Scientist: The target is the ECs1072 family phage-associated protein from Erwinia rhapontici: MQLNQTDCFRLLLKHVENVASSLDIKYSSIDDVDSYVVYRAFNILKLDLLLIEHKNQYDPDRFFLFGNKALHHYLFKKKNTSYLDAKQLSLHESMMLMIEDINSLTLSPEVIRYLRGQFNFNTPDIKSIENDRRIIQDSEWNPDLAEKHLR

The starting minibinder is: SRREIRRLIEELKRLAKRLGNEQMRDNVEFLELLVDELLGATSREQFEERRASAIIVIKIQIVRVSRNFPNNPIGARILAVLRRLLAAVERAS

Computed backbone of the complex, before any changes:
């Protein structure tokens, strides 16, 4: 799927808002957002991209694979997880099963250059963050946002 | 107003080139993309979303130019153009 730079920007902006809200972090400008929040939101963007591609492959008309159902089906088809088991996983656990796919997903240099121009992608100080705060919460992901922005 | 917005973008591109800063040129290129899609919007909802995005980026650039080029005459001109662009985009409908 060809990625539009401005759609990626708007979607990442929404993910940053959701991640910051989940961590009780308030900011007045995107410039003030810590790089850990940006990278966490960026991993959620990669999840969206993987699931959009998956839906386009298996259900292009979106009759069956919408919302969380696309994630469950992805885990069933690609991560050897029964559908019933997939429904029981948290978002964090689901992303752990997808960690190789998330890490290997590459965006075009153009998209990356523009995102780096707007968001703080400096190396985060992960060690300063308590383990309990490093668990991605289910509320941080709205699966419907990607369809709105990346159609 | 569309003509004014495009004229301001072209002036930003010229000033960014004269400044000789690659990051500033990239940021102006991205702002041009946001403005082009804003002016091409086909619904009120799409227009308002795109306008909001452009405003965010213009405001970020105003702060960054003020901070990074405070005593640079080209930086001062870029700031003036960004402020006029912000006003024009905020009034656009």
């Amino acid at each position: 799927m060809q990625l539009n730079q401005t759609d990626c920007f708007r979607l990442l902006l929404k993910h940053v808002e959701n991640v910051a809200s989940s961590l009780d972090i308030k900011y007045s400008s995107i410039d003030d957002v810590d790089s850990y929040v940006v990278y966490r939101a960026f991993n959620i963007l990669k999840l969206d991209l993987l699931l959009i591609e998956h839906k386009n492959q298996y259900d292009p008309d979106r009759f069956f694979l919408f919302g969380n159902k696309a994630l469950h089906h992805y885990l069933f088809k690609k991560k050897n997880t029964s559908y019933l088991d997939a429904k029981q996983l948290s978002l964090h656990e689901s992303m752990m099963l997808m960690i190789e796919d998330i890490n290997s997903l590459t965006l075009s240099p153009e998209v990356i250059r523009y995102l780096r121009g707007q968001f703080n992608f400096n190396t985060p100080d992960i060690k300063s963050i308590e383990n309990d705060r490093r668990i991605i919460q289910d509320s941080e992901w709205n699966p419907d946002l990607a369809e709105k922005h990346l159609r | 107003s569309r003509r004014e917005i495009r004229r301001l973008i072209e002036e930003l591109k010229r000033l960014a080139k004269r400044l000789g800063n690659e990051q500033m040129r990239d940021n102006v290129e991205f702002l041009e993309l946001l403005v082009d899609e804003l002016l091409g919007a086909t619904s009120r909802e799409q227009f308002e979303e795109r306008r909001a995005s452009a405003i965010i980026v213009i405001k970020i650039q105003i702060v960054r130019v003020s901070r990074n080029f405070p005593n640079n005459p080209i930086g001062a001109r870029i700031l003036a153009v960004l402020r006029r662009l912000l006003a024009a985009v905020e009034r656009a409908s």

Colleague: Every structure and outcome here is a computed prediction, and no binding has been measured.

Scientist: Take binder changes E45→Y and R50→Y. E45 grazes the target's K148, and R50 sits near its R10. Is weaker binding predicted than at the start?

Colleague: No, better binding is predicted, and this becomes the working design. Y50 rests against target R10, while Y45 finds no lasting contact. Removing a repulsion between two arginines probably helps, though neither change is tested alone.

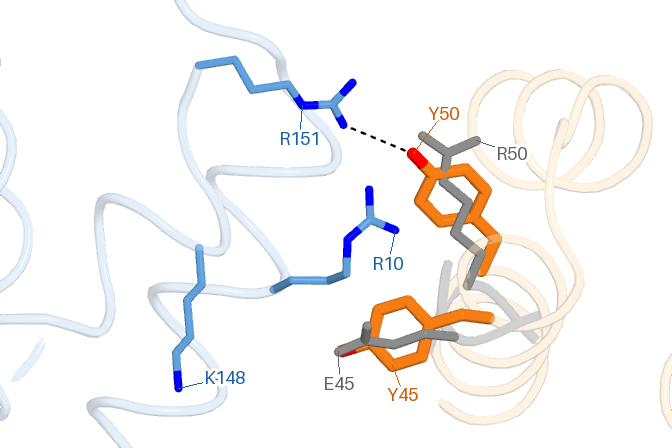
R50→Y and E45→Y near target R10, K148 and R151, with old side chains gray, new ones orange and target residues blue. The close-ups each come from a single predicted structure, whose polar contacts are dashed; a bond that most other predictions lack is treated as absent in the text.

Scientist: Binder S53 hydrogen-bonds to target R10, while R64 pairs with target D31 and bonds to the backbone of R116 and G117. Would S53→E with R64→Y strengthen predicted binding?

Colleague: No, it is predicted to weaken sharply. E53 forms a salt bridge with R10, but Y64 holds nothing steadily. Losing the arginine's network likely outweighs the new bridge.

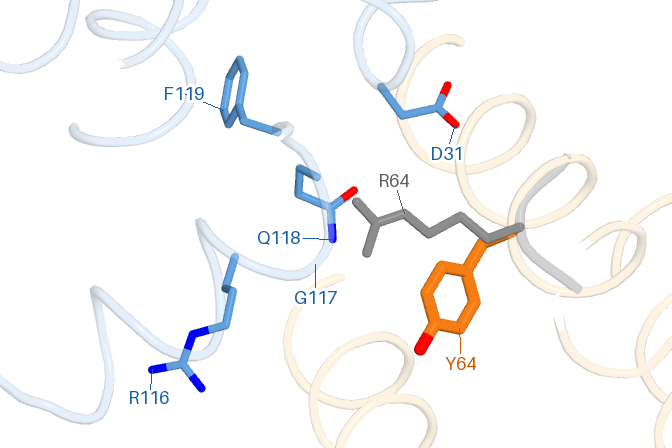
R64→Y beside target D31 and R116 through F119.

Scientist: Quick check on I60→R with R64→K, where binder I60 touches target I30, D31 and Q118: gain, loss or wash?

Colleague: A large predicted loss. R60 takes up the D31 bridge and bonds to the target backbone, while K64 merely touches D31. Apparently, neither a relocated arginine nor lysine's charge replaces R64.

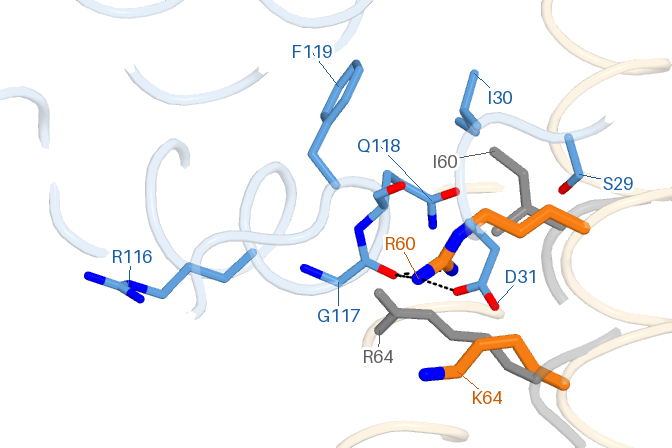
I60→R and R64→K amid target S29 through D31 and R116 through F119.

Scientist: Binder D26 bridges to target R113, and E37 to target R10, also bonding to T6. True or false: D26→Q with E37→Q costs predicted binding.

Colleague: True, heavily, in the prediction. Q26 only brushes R113 and Y114. Q37 hydrogen-bonds to T6 and R10, but both salt bridges are gone, suggesting that these arginines need charged partners.

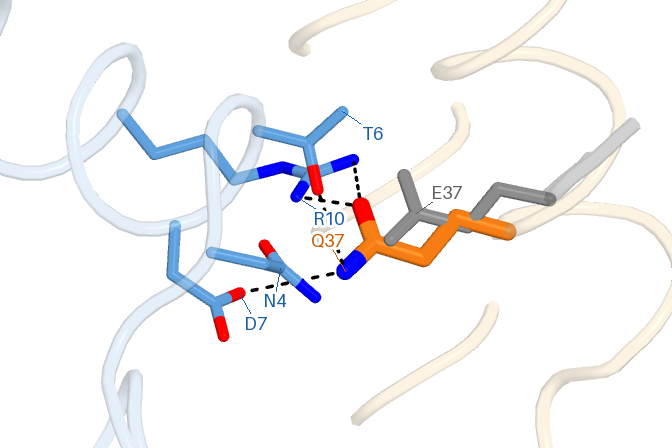
E37→Q near target T6, D7 and R10.

Scientist: Binder E49 lies against target R10. Would E49→F, with D26→L at the bridge to target R113, be predicted to bind better or worse than the working design?

Colleague: Far worse, as modelled. F49 reaches target T6, R10 and H149, but L26 has no stable partner. The binder shifts, and its E29 leaves target Y114. Greasy side chains seem poor substitutes for these acids.

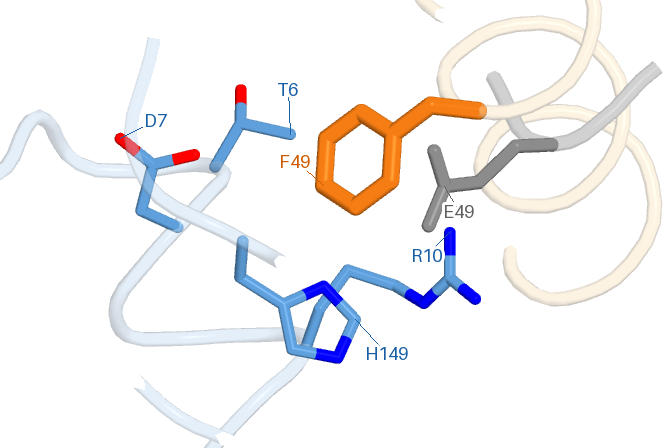
E49→F among target T6, D7, R10 and H149.

Scientist: D26→M and S53→N alter the binder's contacts with target R113 and R10. Is weaker binding predicted for this variant?

Colleague: Yes, much weaker binding is predicted. M26 still touches R113 and N53 touches R10, but the salt bridge and hydrogen bond disappear. Contact alone is probably insufficient.

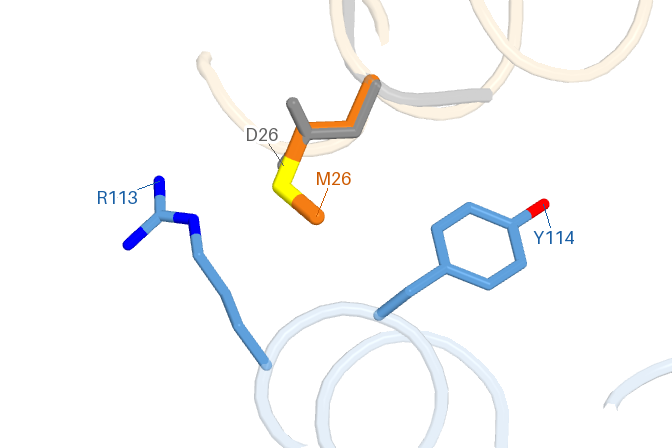
D26→M by target R113 and Y114, with the old binder overlaid on the new pose.

Scientist: If the binder carried E49→Q, beside target R10, and R64→E, opposite target D31, would modelled binding strengthen?

Colleague: No, predicted binding falls steeply. The binder has no reliable placement, so its contacts cannot be read. An acid facing D31 would plausibly be repelled.

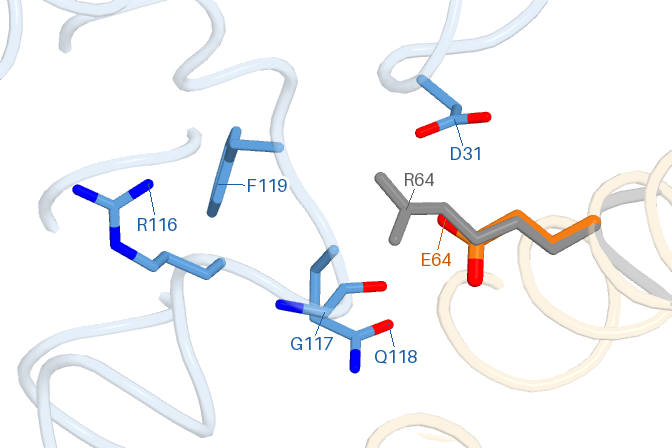
R64→E overlaid on the earlier pose, near target D31 and R116 through F119.

Scientist: Binder N27 touches target G117, and E49 touches target R10. N27→M with E49→N: gain, loss or wash?

Colleague: A big computed loss. Neither new residue keeps a contact, and binder E29 and F30 lose their packing against target Y114 and Q118, respectively. That disturbance may explain it, but either change could be responsible.

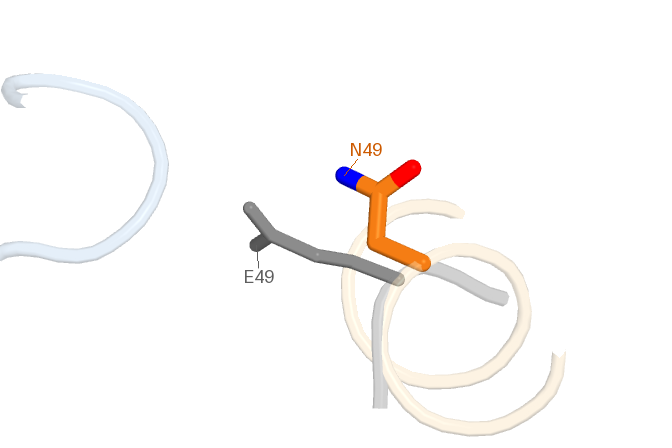
E49→N, with the old binder overlaid on the new pose and no target residue near enough to draw.

Scientist: Binder Y50 leans on target R10, and R67 pairs with target D31 and D32. True or false: Y50→D with R67→F sacrifices computed binding.

Colleague: False; predicted binding is about the same, and the working design stays. D50 bridges to target R10 and R151, while F67 makes no consistent contact. The new bridges may offset the lost ones.

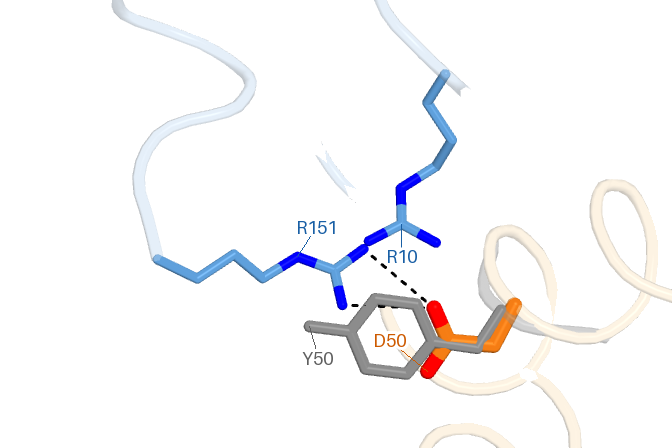
Y50→D beside target R10 and R151.

Scientist: Binder L33 sits against target Y114. Is L33→F, with R64→V at the bridge to target D31, better or worse?

Colleague: Much worse, by prediction, with no dependable binding position. Valine cannot supply arginine's charge or hydrogen bonds, a likely cause that leaves F33 hard to judge.

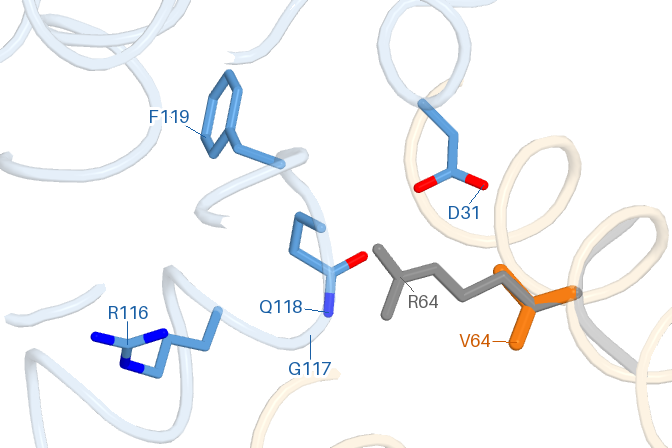
R64→V overlaid on the earlier pose, near target D31 and R116 through F119.

Scientist: Is weaker binding expected from E49→Q, next to target R10, with R67→D, where the binder meets target D31 and D32?

Colleague: Yes, far weaker binding is expected, and the placement is again uncertain. D67 would face two acids, and Q49 gives up a negative charge near R10. Both could hurt.

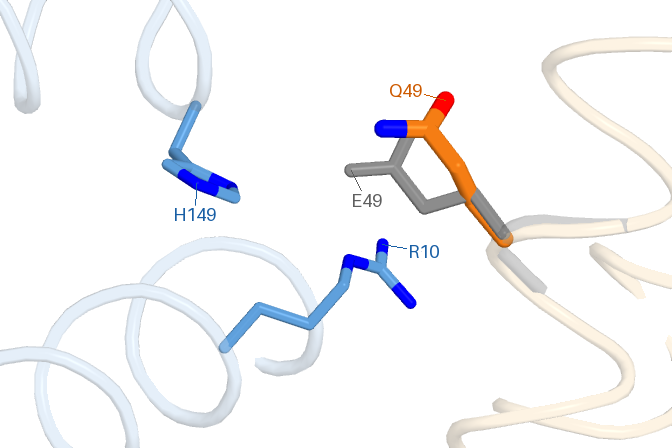
E49→Q overlaid on the earlier pose, near target R10 and H149.

Scientist: E37→D and E49→D shorten two binder acids that contact target R10. Would predicted binding get stronger?

Colleague: Yes, it is predicted to, and both changes enter the working design. D37 keeps its bond to target T6 and bridges to both R10 and R151, while D49 only skims R10 and H149. The added bridge, with both charges preserved, may explain the gain.

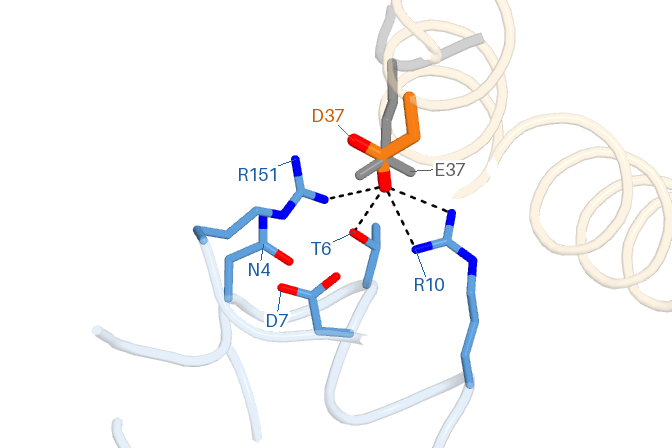
E37→D near target T6, D7, R10 and R151.

Scientist: Binder F30 nestles among target T6, F9, Y114 and Q118, and D37 holds R10 and R151. F30→L with D37→Q: gain, loss or wash?

Colleague: A major loss in the model. L30 loses T6, and Q37 trades its salt bridges for hydrogen bonds to T6, D7 and R10. Reduced packing and lost charge probably both matter.

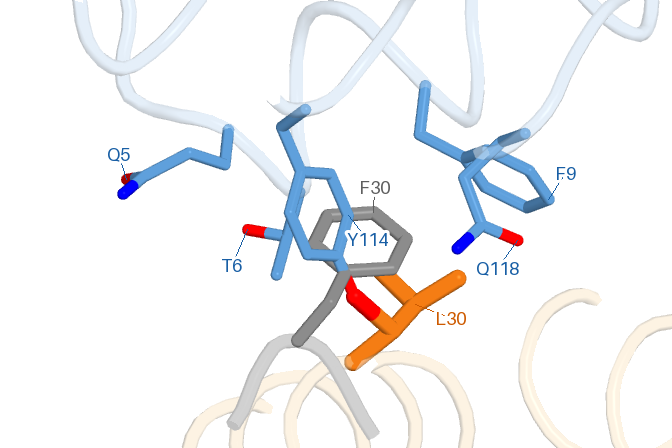
F30→L among target Q5, T6, F9, Y114 and Q118.

Scientist: Binder I60 now touches only target I30, and V63 has no regular contact. True or false: I60→L with V63→A costs modelled binding.

Colleague: False; predicted binding improves, and both are carried forward. L60 reaches target I30 and D31, binder R64 settles against D31, and R67 regains its bridge there. Leucine may fit this spot better. A63 still has no partner, so contacts cannot explain any part it plays.

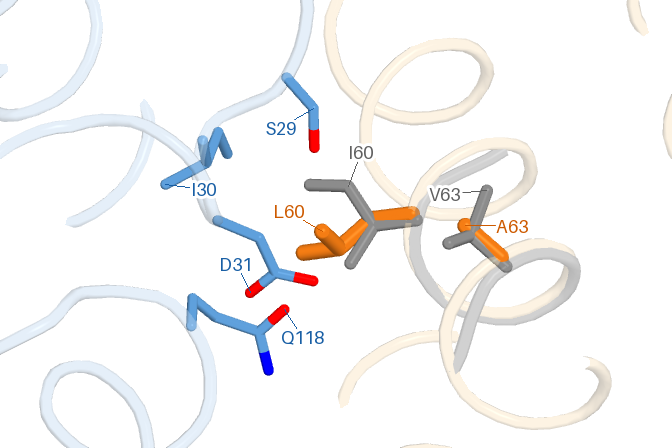
I60→L and V63→A near target S29, I30, D31 and Q118.

Scientist: Binder L33 contacts target Q5 and Y114, and L60 covers target I30 and D31. Is L33→A with L60→M better or worse?

Colleague: Worse, in the prediction. M60 adds target Q118, but A33 only grazes T6, and binder E29 stops leaning on Y114. Alanine is probably too small there.

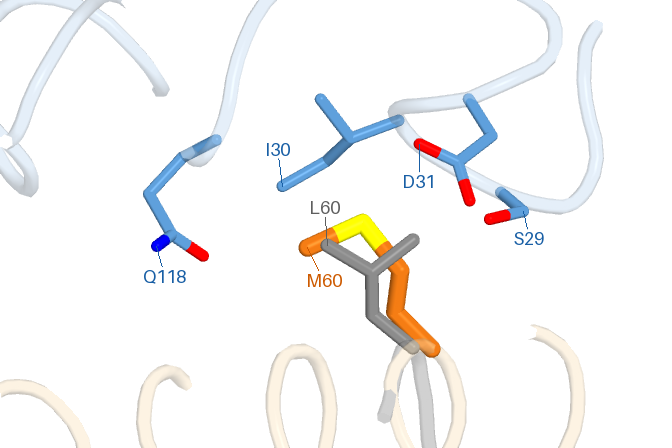
L60→M near target S29, I30, D31 and Q118.

Scientist: Which design comes out best overall?

Colleague: The one carrying E37→D, E45→Y, E49→D, R50→Y, I60→L and V63→A. It has a confidently modelled interface and is predicted to bind far better than the start: SRREIRRLIEELKRLAKRLGNEQMRDNVEFLELLVDDLLGATSRYQFEDYRASAIIVIKLQIARVSRNFPNNPIGARILAVLRRLLAAVERAS

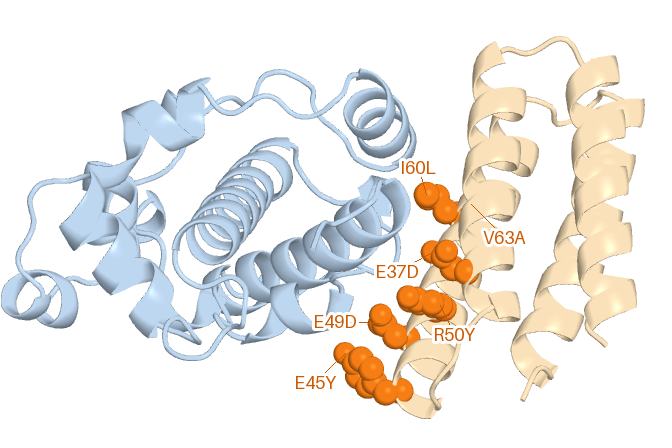
The final complex, with the target pale blue, the binder pale orange and side chains that differ from the start as orange spheres.

Scientist: What does this target want from a binder?

Colleague: The changes come in pairs, so single positions are inferences. The predictions favor acids at binder positions 26, facing target R113, and 37, facing R10 and R151. Near R10, they also favor an acid at 49, tyrosine or possibly aspartate at 50, and serine at 53. Arginine at 64 suits target D31 and the backbone around G117, with R67 in support.

For packing, they favor binder F30 and L33 against target Y114 and its neighbors, and L60 against I30. They argue against neutralizing the acids, replacing R64, shrinking F30 or L33, or placing like charges opposite the target's R10 or D31.